Student: The target is a DNA-binding MarR family transcriptional regulator from Actinomycetes, possibly just one domain of it.

Target sequence: MATTTVDLTFLDEQVLRLFRALRRPGFRSRVLEGVPEIPGVGDLRVLRSVERHEARGESPSIGVVAAELEVEQSTASRAVNAVIARGLLTKASCPDDQRRSRLHLTAEGVTALNKATENRATLLAEITAAWTVDERRTLSTLLSRLLDGYDEIEAAYGAR

Starting binder, an 84-residue miniprotein: MKSEEEVEKENANLQLQRFVFYLKFGHFGEDPELIKKMEKAVKEKDYKSFKKYLKELVKKTKDYSKEQRLRIKNTKKIVKELAQ

Modelled complex:
Amino acid sequence: MATTTVDLTFLDEQVLRLFRALRRPGFRSRVLEGVPEIPGVGDLRVLRSVERHEARGESPSIGVVAAELEVEQSTASRAVNAVIARGLLTKASCPDDQRRSRLHLTAEGVTALNKATENRATLLAEITAAWTVDERRTLSTLLSRLLDGYDEIEAAYGAR
Amino acid sequence: MKSEEEVEKENANLQLQRFVFYLKFGHFGEDPELIKKMEKAVKEKDYKSFKKYLKELVKKTKDYSKEQRLRIKNTKKIVKELAQ
């Protein structure tokens, strides 16, 4: 059995490599292949933002989506309205302020998002084709623990 | 024509379907038979069984991310209301 010495510098470098790899246009395009309902990555980012909030029992406003995606309010509004026009989101109006309107996935939005999720899972399966089931499980567990650590530090930092 | 209550129940069921899909792609511990039972329960609107399977899933998962905890909390709330 080979023993690997963990170096924190090496771990940091691998995390940064992963972040850059996930942003490659070719991999992002693979996620949307065969999903014409979602024509671009910007539309996918809107759908994922709404899904994350809905899954937590929330209904995000356009302003919340804009903040999460780090784009201008007007950019988020145009992107959200385009996704609504495609039937993938609905908006529950607030009579006093359109910016406070609440966003929800439609059944069609869920189906389209599921297709994109399946495409990403297929890509991961290709990348890890030579891995054992235990290797995939171990990486998933350790990544989850690492990311929870990031969240905990951020929460403590923001609480100041 | 659907009532507001029927629309709310359909939306709640859609959220359970999305949660099962989230499980199927490895976001929790792997127990494919339990996930199949949960999927069938949502499809058949058998929310009492879904609630039971969700409790079993939570017991089997040793480590939760913050995101997983929030999704589980919301899913428990939804299934409790639907199972009434």

Where does the binder sit?

Tutor: On a mostly helical surface, including target residues Glu51 to Arg56 and Ala107 to Ala121, which it meets mainly with helices 1 and 4. None of these binders has been made or assayed, so all structures and outcomes are computed.

Student: What happens with glutamine in place of the binder's Asn11, methionine in place of Phe28 and isoleucine in place of Leu70?

Tutor: Only Leu70 has a steady contact, with target Arg56. The variant is predicted to improve binding and becomes the working design. Ile70 keeps that contact, Met28 makes none, and Gln11 reaches target His104. Its extra length may help, though no substitution is isolated.

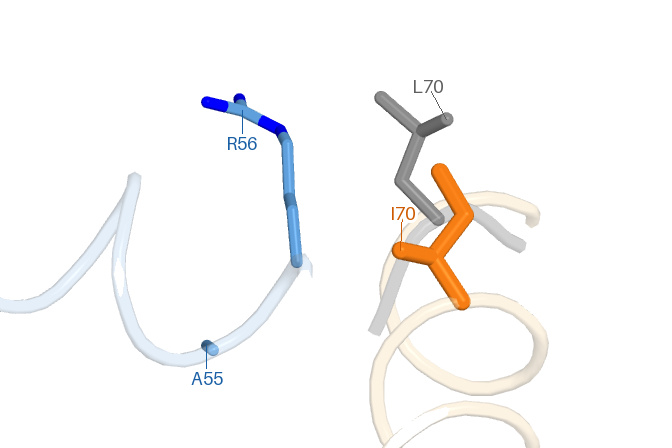
Isoleucine in place of Leu70 near Ala55 and Arg56, with the old side chain gray, the new one orange and target residues blue. Dashes in these pictures mark polar contacts in a single prediction; only those that persist from model to model count as bonds in the text.

Student: And tryptophan in place of Leu14, leucine in place of Arg71 and phenylalanine in place of Asn74?

Tutor: Leu14 rests on target Thr106 and Ala107, Arg71 forms a salt bridge with Glu51, and Asn74 hydrogen-bonds to the backbone of Glu54 and Ala55. The set is predicted to be strongly deleterious. No reliable placement emerges, perhaps because greasy side chains cannot replace those polar bonds.

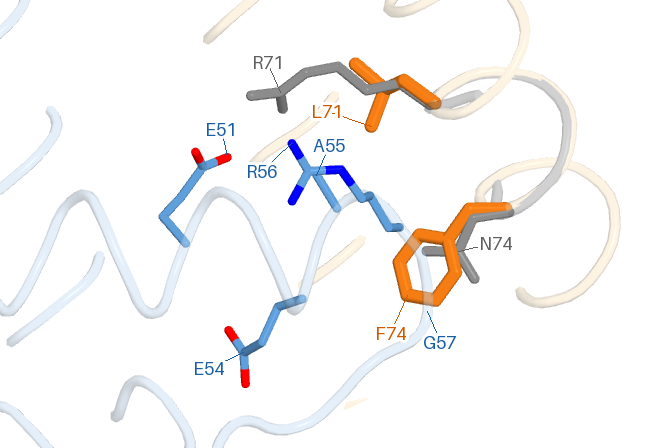
Phenylalanine in place of Asn74 and leucine in place of Arg71, overlaid on the earlier pose near target Glu51, Glu54 and Ala55.

Student: What about isoleucine in place of Gln15 and glutamine in place of Asp31?

Tutor: Gln15 only grazes target Glu54, and loop residue Asp31 has no lasting partner. This variant is expected to be a stronger binder, so both carry forward. Ile15 lies against Glu54, probably along its carbons, and binder Glu30 regains a starting salt bridge with target Arg137. Either could contribute.

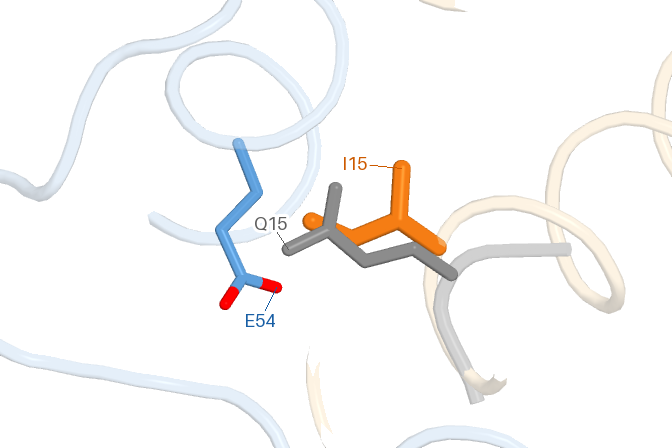
Isoleucine in place of Gln15, beside target Glu54.

Student: Leucine in place of both Gln11 and Phe25?

Tutor: Gln11 touches target His104, while Phe25 covers Glu118 and Ala121. The pair is predicted to destabilize the complex. Leu11 still meets His104, but Leu25 trades Glu118 for Thr117; a flat ring may cover this helix better.

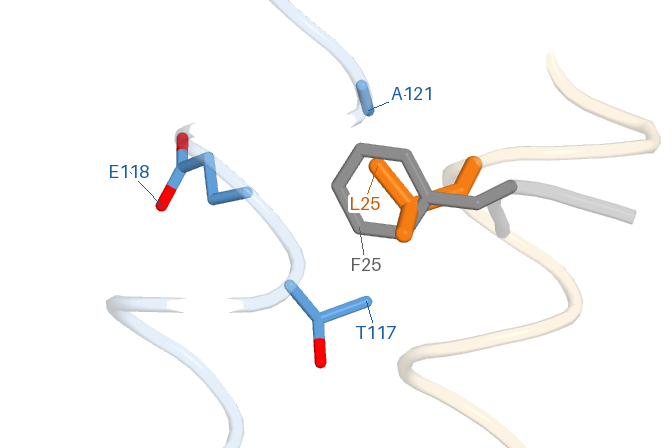
Leucine in place of Phe25, near target Thr117, Glu118 and Ala121.

Student: How about arginine in place of Ile70 and glutamine in place of Arg71?

Tutor: These helix 4 residues meet target Arg56 and Glu51, respectively. The change is predicted to be neutral and is not kept. Arg70 brings like charge near Arg56, and the bridges from positions 71 and 30 vanish. A new hydrogen bond from binder Tyr22 to Glu51 may compensate.

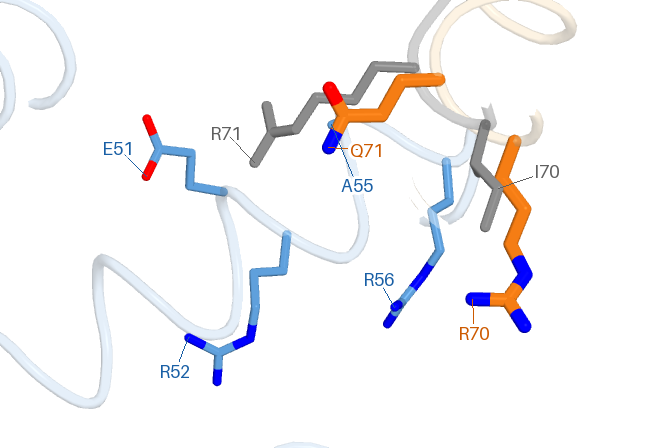
Arginine in place of Ile70 and glutamine in place of Arg71, near target Glu51, Ala55 and Arg56.

Student: Tryptophan in place of Arg18, with lysine in place of Arg71?

Tutor: Both arginines pair with target Glu51, and Arg18 also hydrogen-bonds to Asn114. The variant is expected to be a much weaker binder, with no dependable pose. Lysine keeps its charge, so I suspect the bulky, uncharged tryptophan more.

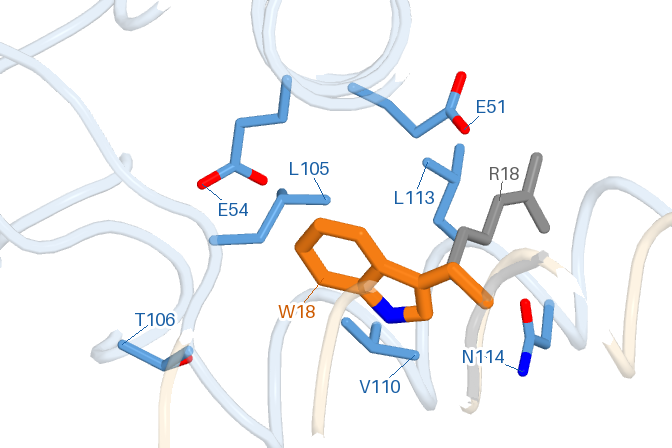
Tryptophan in place of Arg18, overlaid on the earlier pose near target Glu51, Leu113 and Asn114.

Student: Phenylalanine in place of Leu14, and proline in place of Asn74?

Tutor: Leu14 contacts target Thr106 and Ala107, and Asn74 holds the backbone of Glu54 and Ala55. Together they are predicted to impair binding severely, leaving the pose uncertain. Proline cannot donate hydrogen bonds and may distort helix 4.

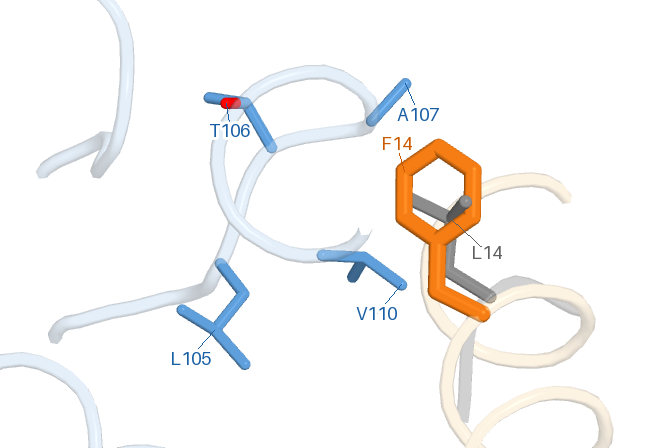
Phenylalanine in place of Leu14, near target Thr106, Ala107 and Val110.

Student: What of tyrosine in place of Arg18 and leucine in place of Phe21?

Tutor: Arg18 links target Glu51 and Asn114; Phe21 lies over Asn114, Thr117 and Glu118. This is predicted to be very harmful. The binder finds no convincing position, plausibly for want of Arg18's charge.

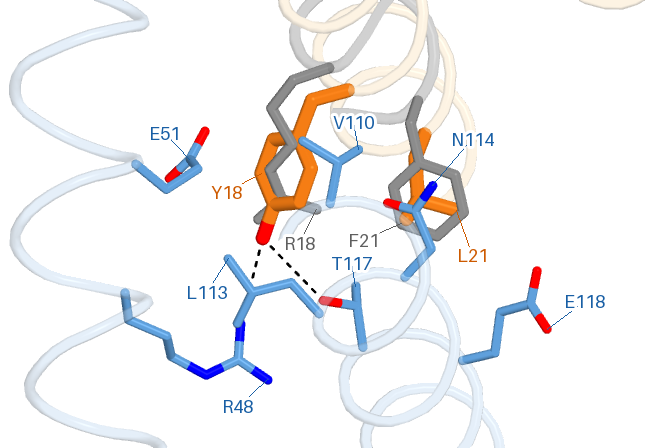
Tyrosine in place of Arg18 and leucine in place of Phe21, near target Glu51, Asn114 and Thr117.

Student: And threonine in place of Phe21, with isoleucine in place of His27?

Tutor: Phe21 spans those same three residues, while His27, in a loop, has no steady contact. The pair is predicted to stabilize the complex and joins the working design. Thr21 hydrogen-bonds to target Asn114, binder Arg18 gains Val110, and Phe25 gains Thr117. A small polar residue may let the helices settle closer, though Ile27 could contribute without touching the target.

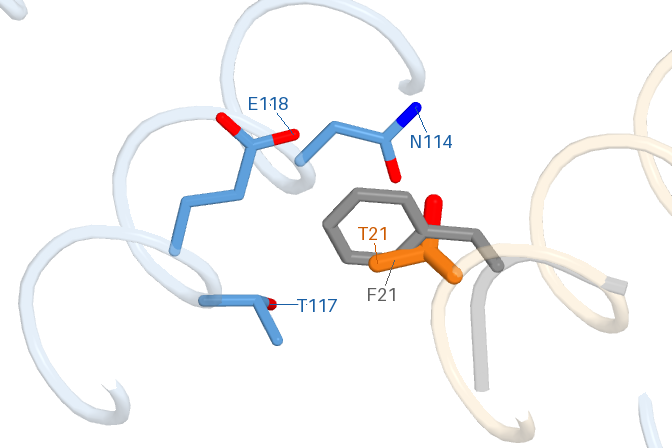
Threonine in place of Phe21, near target Asn114, Thr117 and Glu118.

Student: Histidine in place of Phe25, and tyrosine in place of Arg71?

Tutor: Phe25 now covers target Thr117, Glu118 and Ala121, and Arg71 bridges to Glu51. A far weaker binder is expected. His25 loses Thr117, Tyr71 touches only Ala55, and the bridges from binder Glu30 to Arg137 and Glu67 to Arg56 also go. The losses probably add up.

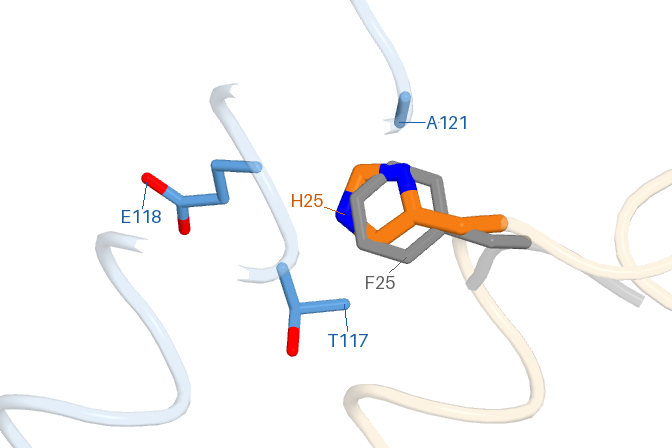
Histidine in place of Phe25, near target Thr117, Glu118 and Ala121.

Student: Aspartate in place of Leu14, glutamine in place of Thr21 and methionine in place of Asn74?

Tutor: Leu14 packs against target Thr106, Ala107 and Val110; the other two supply hydrogen bonds. The trio is predicted to be highly deleterious, and no trustworthy pose results. Charge on a nonpolar patch and lost backbone bonds are both plausible causes.

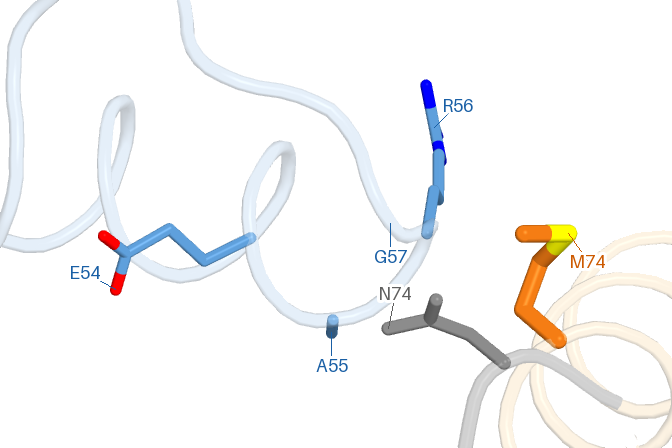
Methionine in place of Asn74, near target Glu54, Ala55 and Arg56.

Student: What about asparagine in place of Gln11, with tyrosine in place of Arg71?

Tutor: Gln11 meets target His104, and Arg71 meets Glu51 and Ala55. The combination is predicted to destabilize the complex greatly. Asn11 retains His104, while Tyr71 again lacks the salt bridge. That casts suspicion on tyrosine, although lost charge cannot explain everything, since the Gln71 variant held level.

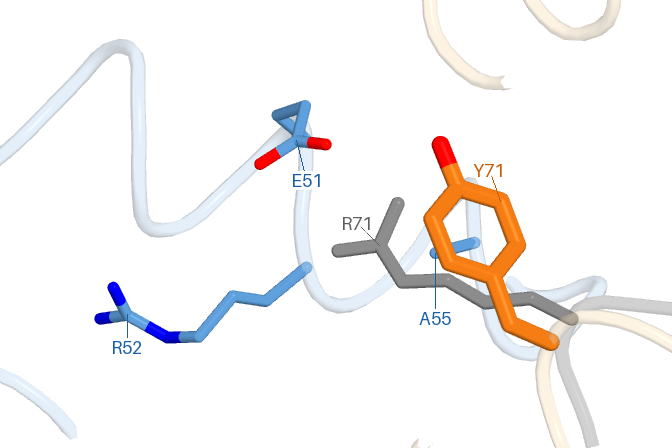
Tyrosine in place of Arg71, near target Glu51, Arg52 and Ala55.

Student: Leucine in place of Arg18, and glutamine in place of Arg71?

Tutor: Both pair with target Glu51, and Arg18 now hydrogen-bonds to Asn114 and Thr117. Binding is predicted to be badly impaired. Leu18 still touches Glu51 and Val110, but both bridges and those hydrogen bonds disappear. Gln71 was tolerated earlier, which suggests Arg18 matters more.

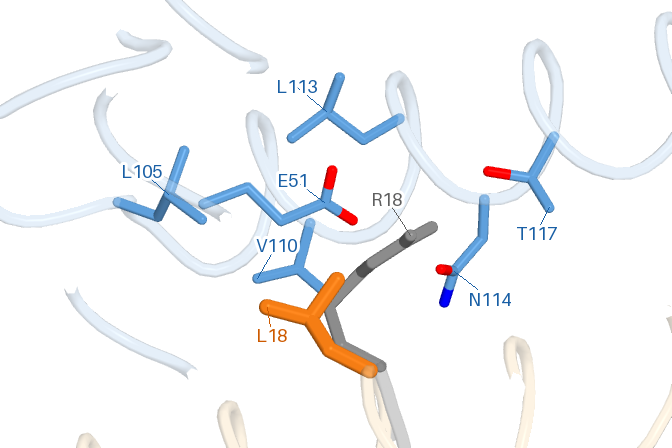
Leucine in place of Arg18, near target Glu51, Val110, Asn114 and Thr117.

Student: Arginine in place of both Gln11 and Gln17?

Tutor: Gln11 leans on target His104, and Gln17 just brushes Val110. The pair is predicted to be harmless but no gain, so the working design stands. Arg11 hydrogen-bonds to His104 and Arg17 to Thr111; such bonds may merely replace bonds to water.

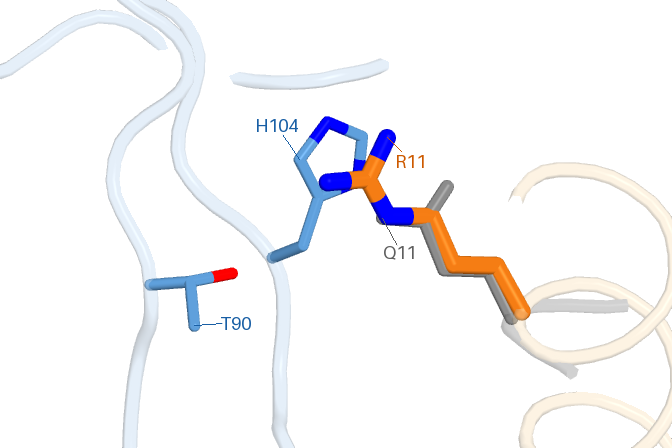
Arginine in place of Gln11, near target Thr90 and His104.

Student: Leucine in place of Phe25, with lysine in place of Glu30?

Tutor: Phe25 covers target Thr117, Glu118 and Ala121, and Glu30 pairs with Arg137. This is predicted to be very harmful. Leu25 loses Glu118, and Lys30 faces a like charge. Repulsion may explain why this fares worse than the earlier Leu25 variant.

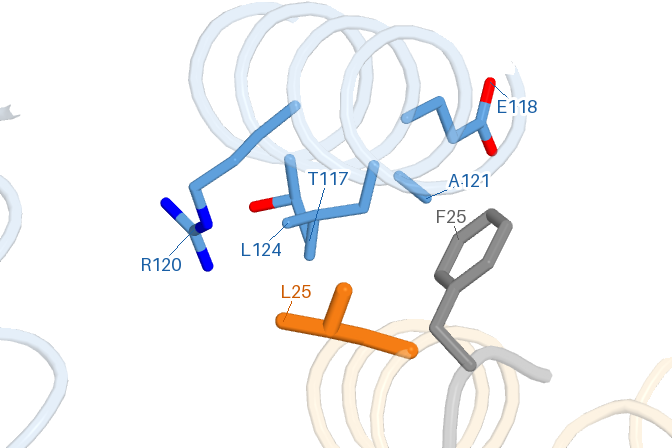
Leucine in place of Phe25, near target Thr117, Glu118 and Ala121.

Student: Phenylalanine in place of Leu14, valine in place of Ile15 and tyrosine in place of Arg18?

Tutor: Leu14 sits on the target's Ala107 patch, Ile15 on Glu54, and Arg18 between Glu51 and Asn114. The variant is expected to be a much weaker binder. Phe14 and Val15 keep their partners. Tyr18 hydrogen-bonds to Glu54, but arginine's polar network is gone, as is binder Asn74's bond to Glu54. Those losses seem the likeliest cause.

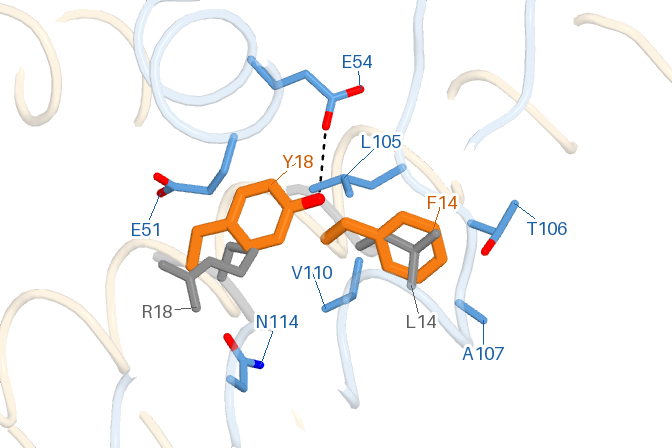
Tyrosine in place of Arg18 and phenylalanine in place of Leu14, near target Glu51, Glu54, Ala107 and Val110.

Student: And tyrosine in place of Leu14, with aspartate in place of Phe25?

Tutor: These supply nonpolar packing around target Ala107 and Ala121, respectively. Replacing them is predicted to be strongly deleterious, with no well-defined pose. Tyrosine may crowd its site, and aspartate may repel Glu118.

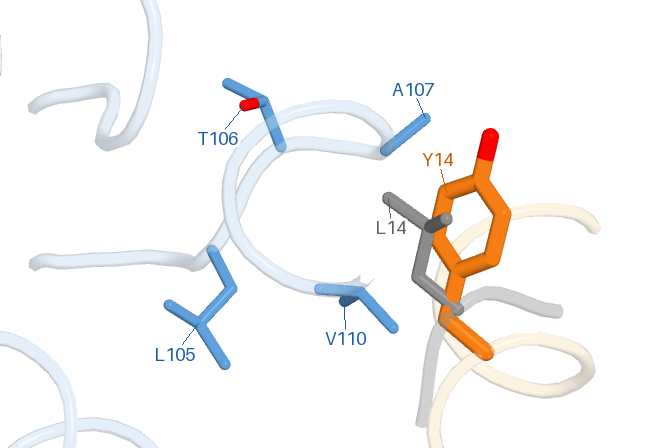
Tyrosine in place of Leu14, near target Thr106, Ala107 and Val110.

Student: What about arginine in place of Phe25 and tyrosine in place of Ile70?

Tutor: Phe25 spans target Thr117 to Ala121, and Ile70 touches Arg56. The pair is predicted to impair binding greatly. Tyr70 retains Arg56, but Arg25 keeps only Thr117, and binder Thr21 loses its Asn114 hydrogen bond and Thr117 contact. The phenyl ring may help seat this part of helix 1.

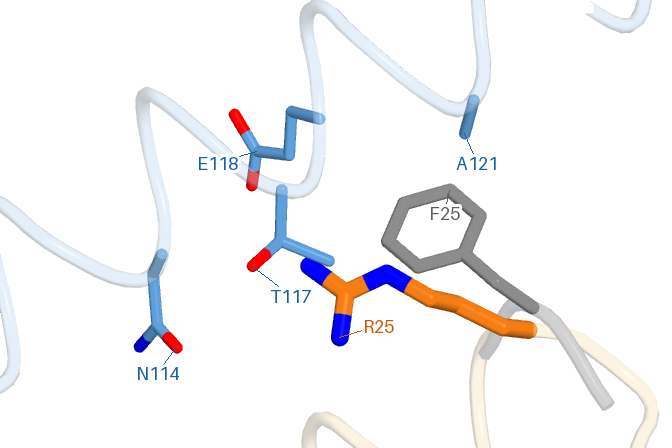
Arginine in place of Phe25, near target Thr117, Glu118 and Ala121.

Student: Which design comes out best?

Tutor: The one carrying Gln11, Ile15, Thr21, Ile27, Met28, Gln31 and Ile70. It is expected to be a far stronger binder than the starting design, and its interface is confidently modelled.

Its sequence: MKSEEEVEKEQANLILQRFVTYLKFGIMGEQPELIKKMEKAVKEKDYKSFKKYLKELVKKTKDYSKEQRIRIKNTKKIVKELAQ

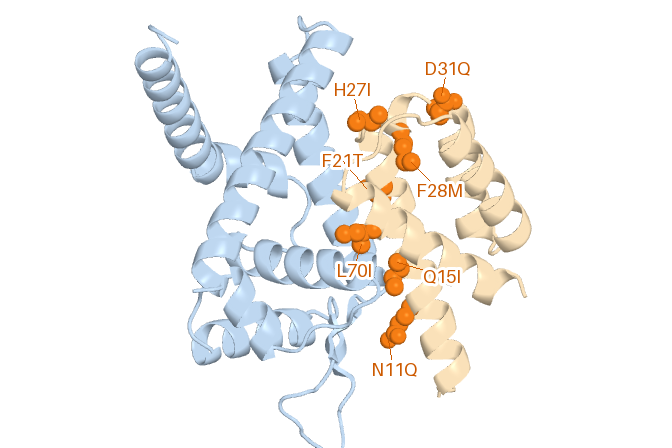
The whole final complex, with the target pale blue, the binder pale orange and side chains that differ from the start as orange spheres.

Student: So what does this target want from a binder?

Tutor: On helix 1, the predictions favor arginine at 18 to link target Glu51, Asn114 and Thr117, flanked by leucine at 14 on Ala107 and Val110, and phenylalanine at 25 over Ala121. Small, polar threonine suits 21, isoleucine suits 15, and 11 accepts glutamine or arginine.

On helix 4, they favor isoleucine at 70, asparagine at 74 for the target's backbone and, less strictly, arginine at 71. Binder Glu30 and Glu67 complement target Arg137 and Arg56.

They disfavor uncharged residues at 18, rings or negative charge at 14, tyrosine at 71, positive charge at 30, and replacing Phe25 or Asn74. Since substitutions always came in groups, each of these preferences is an inference.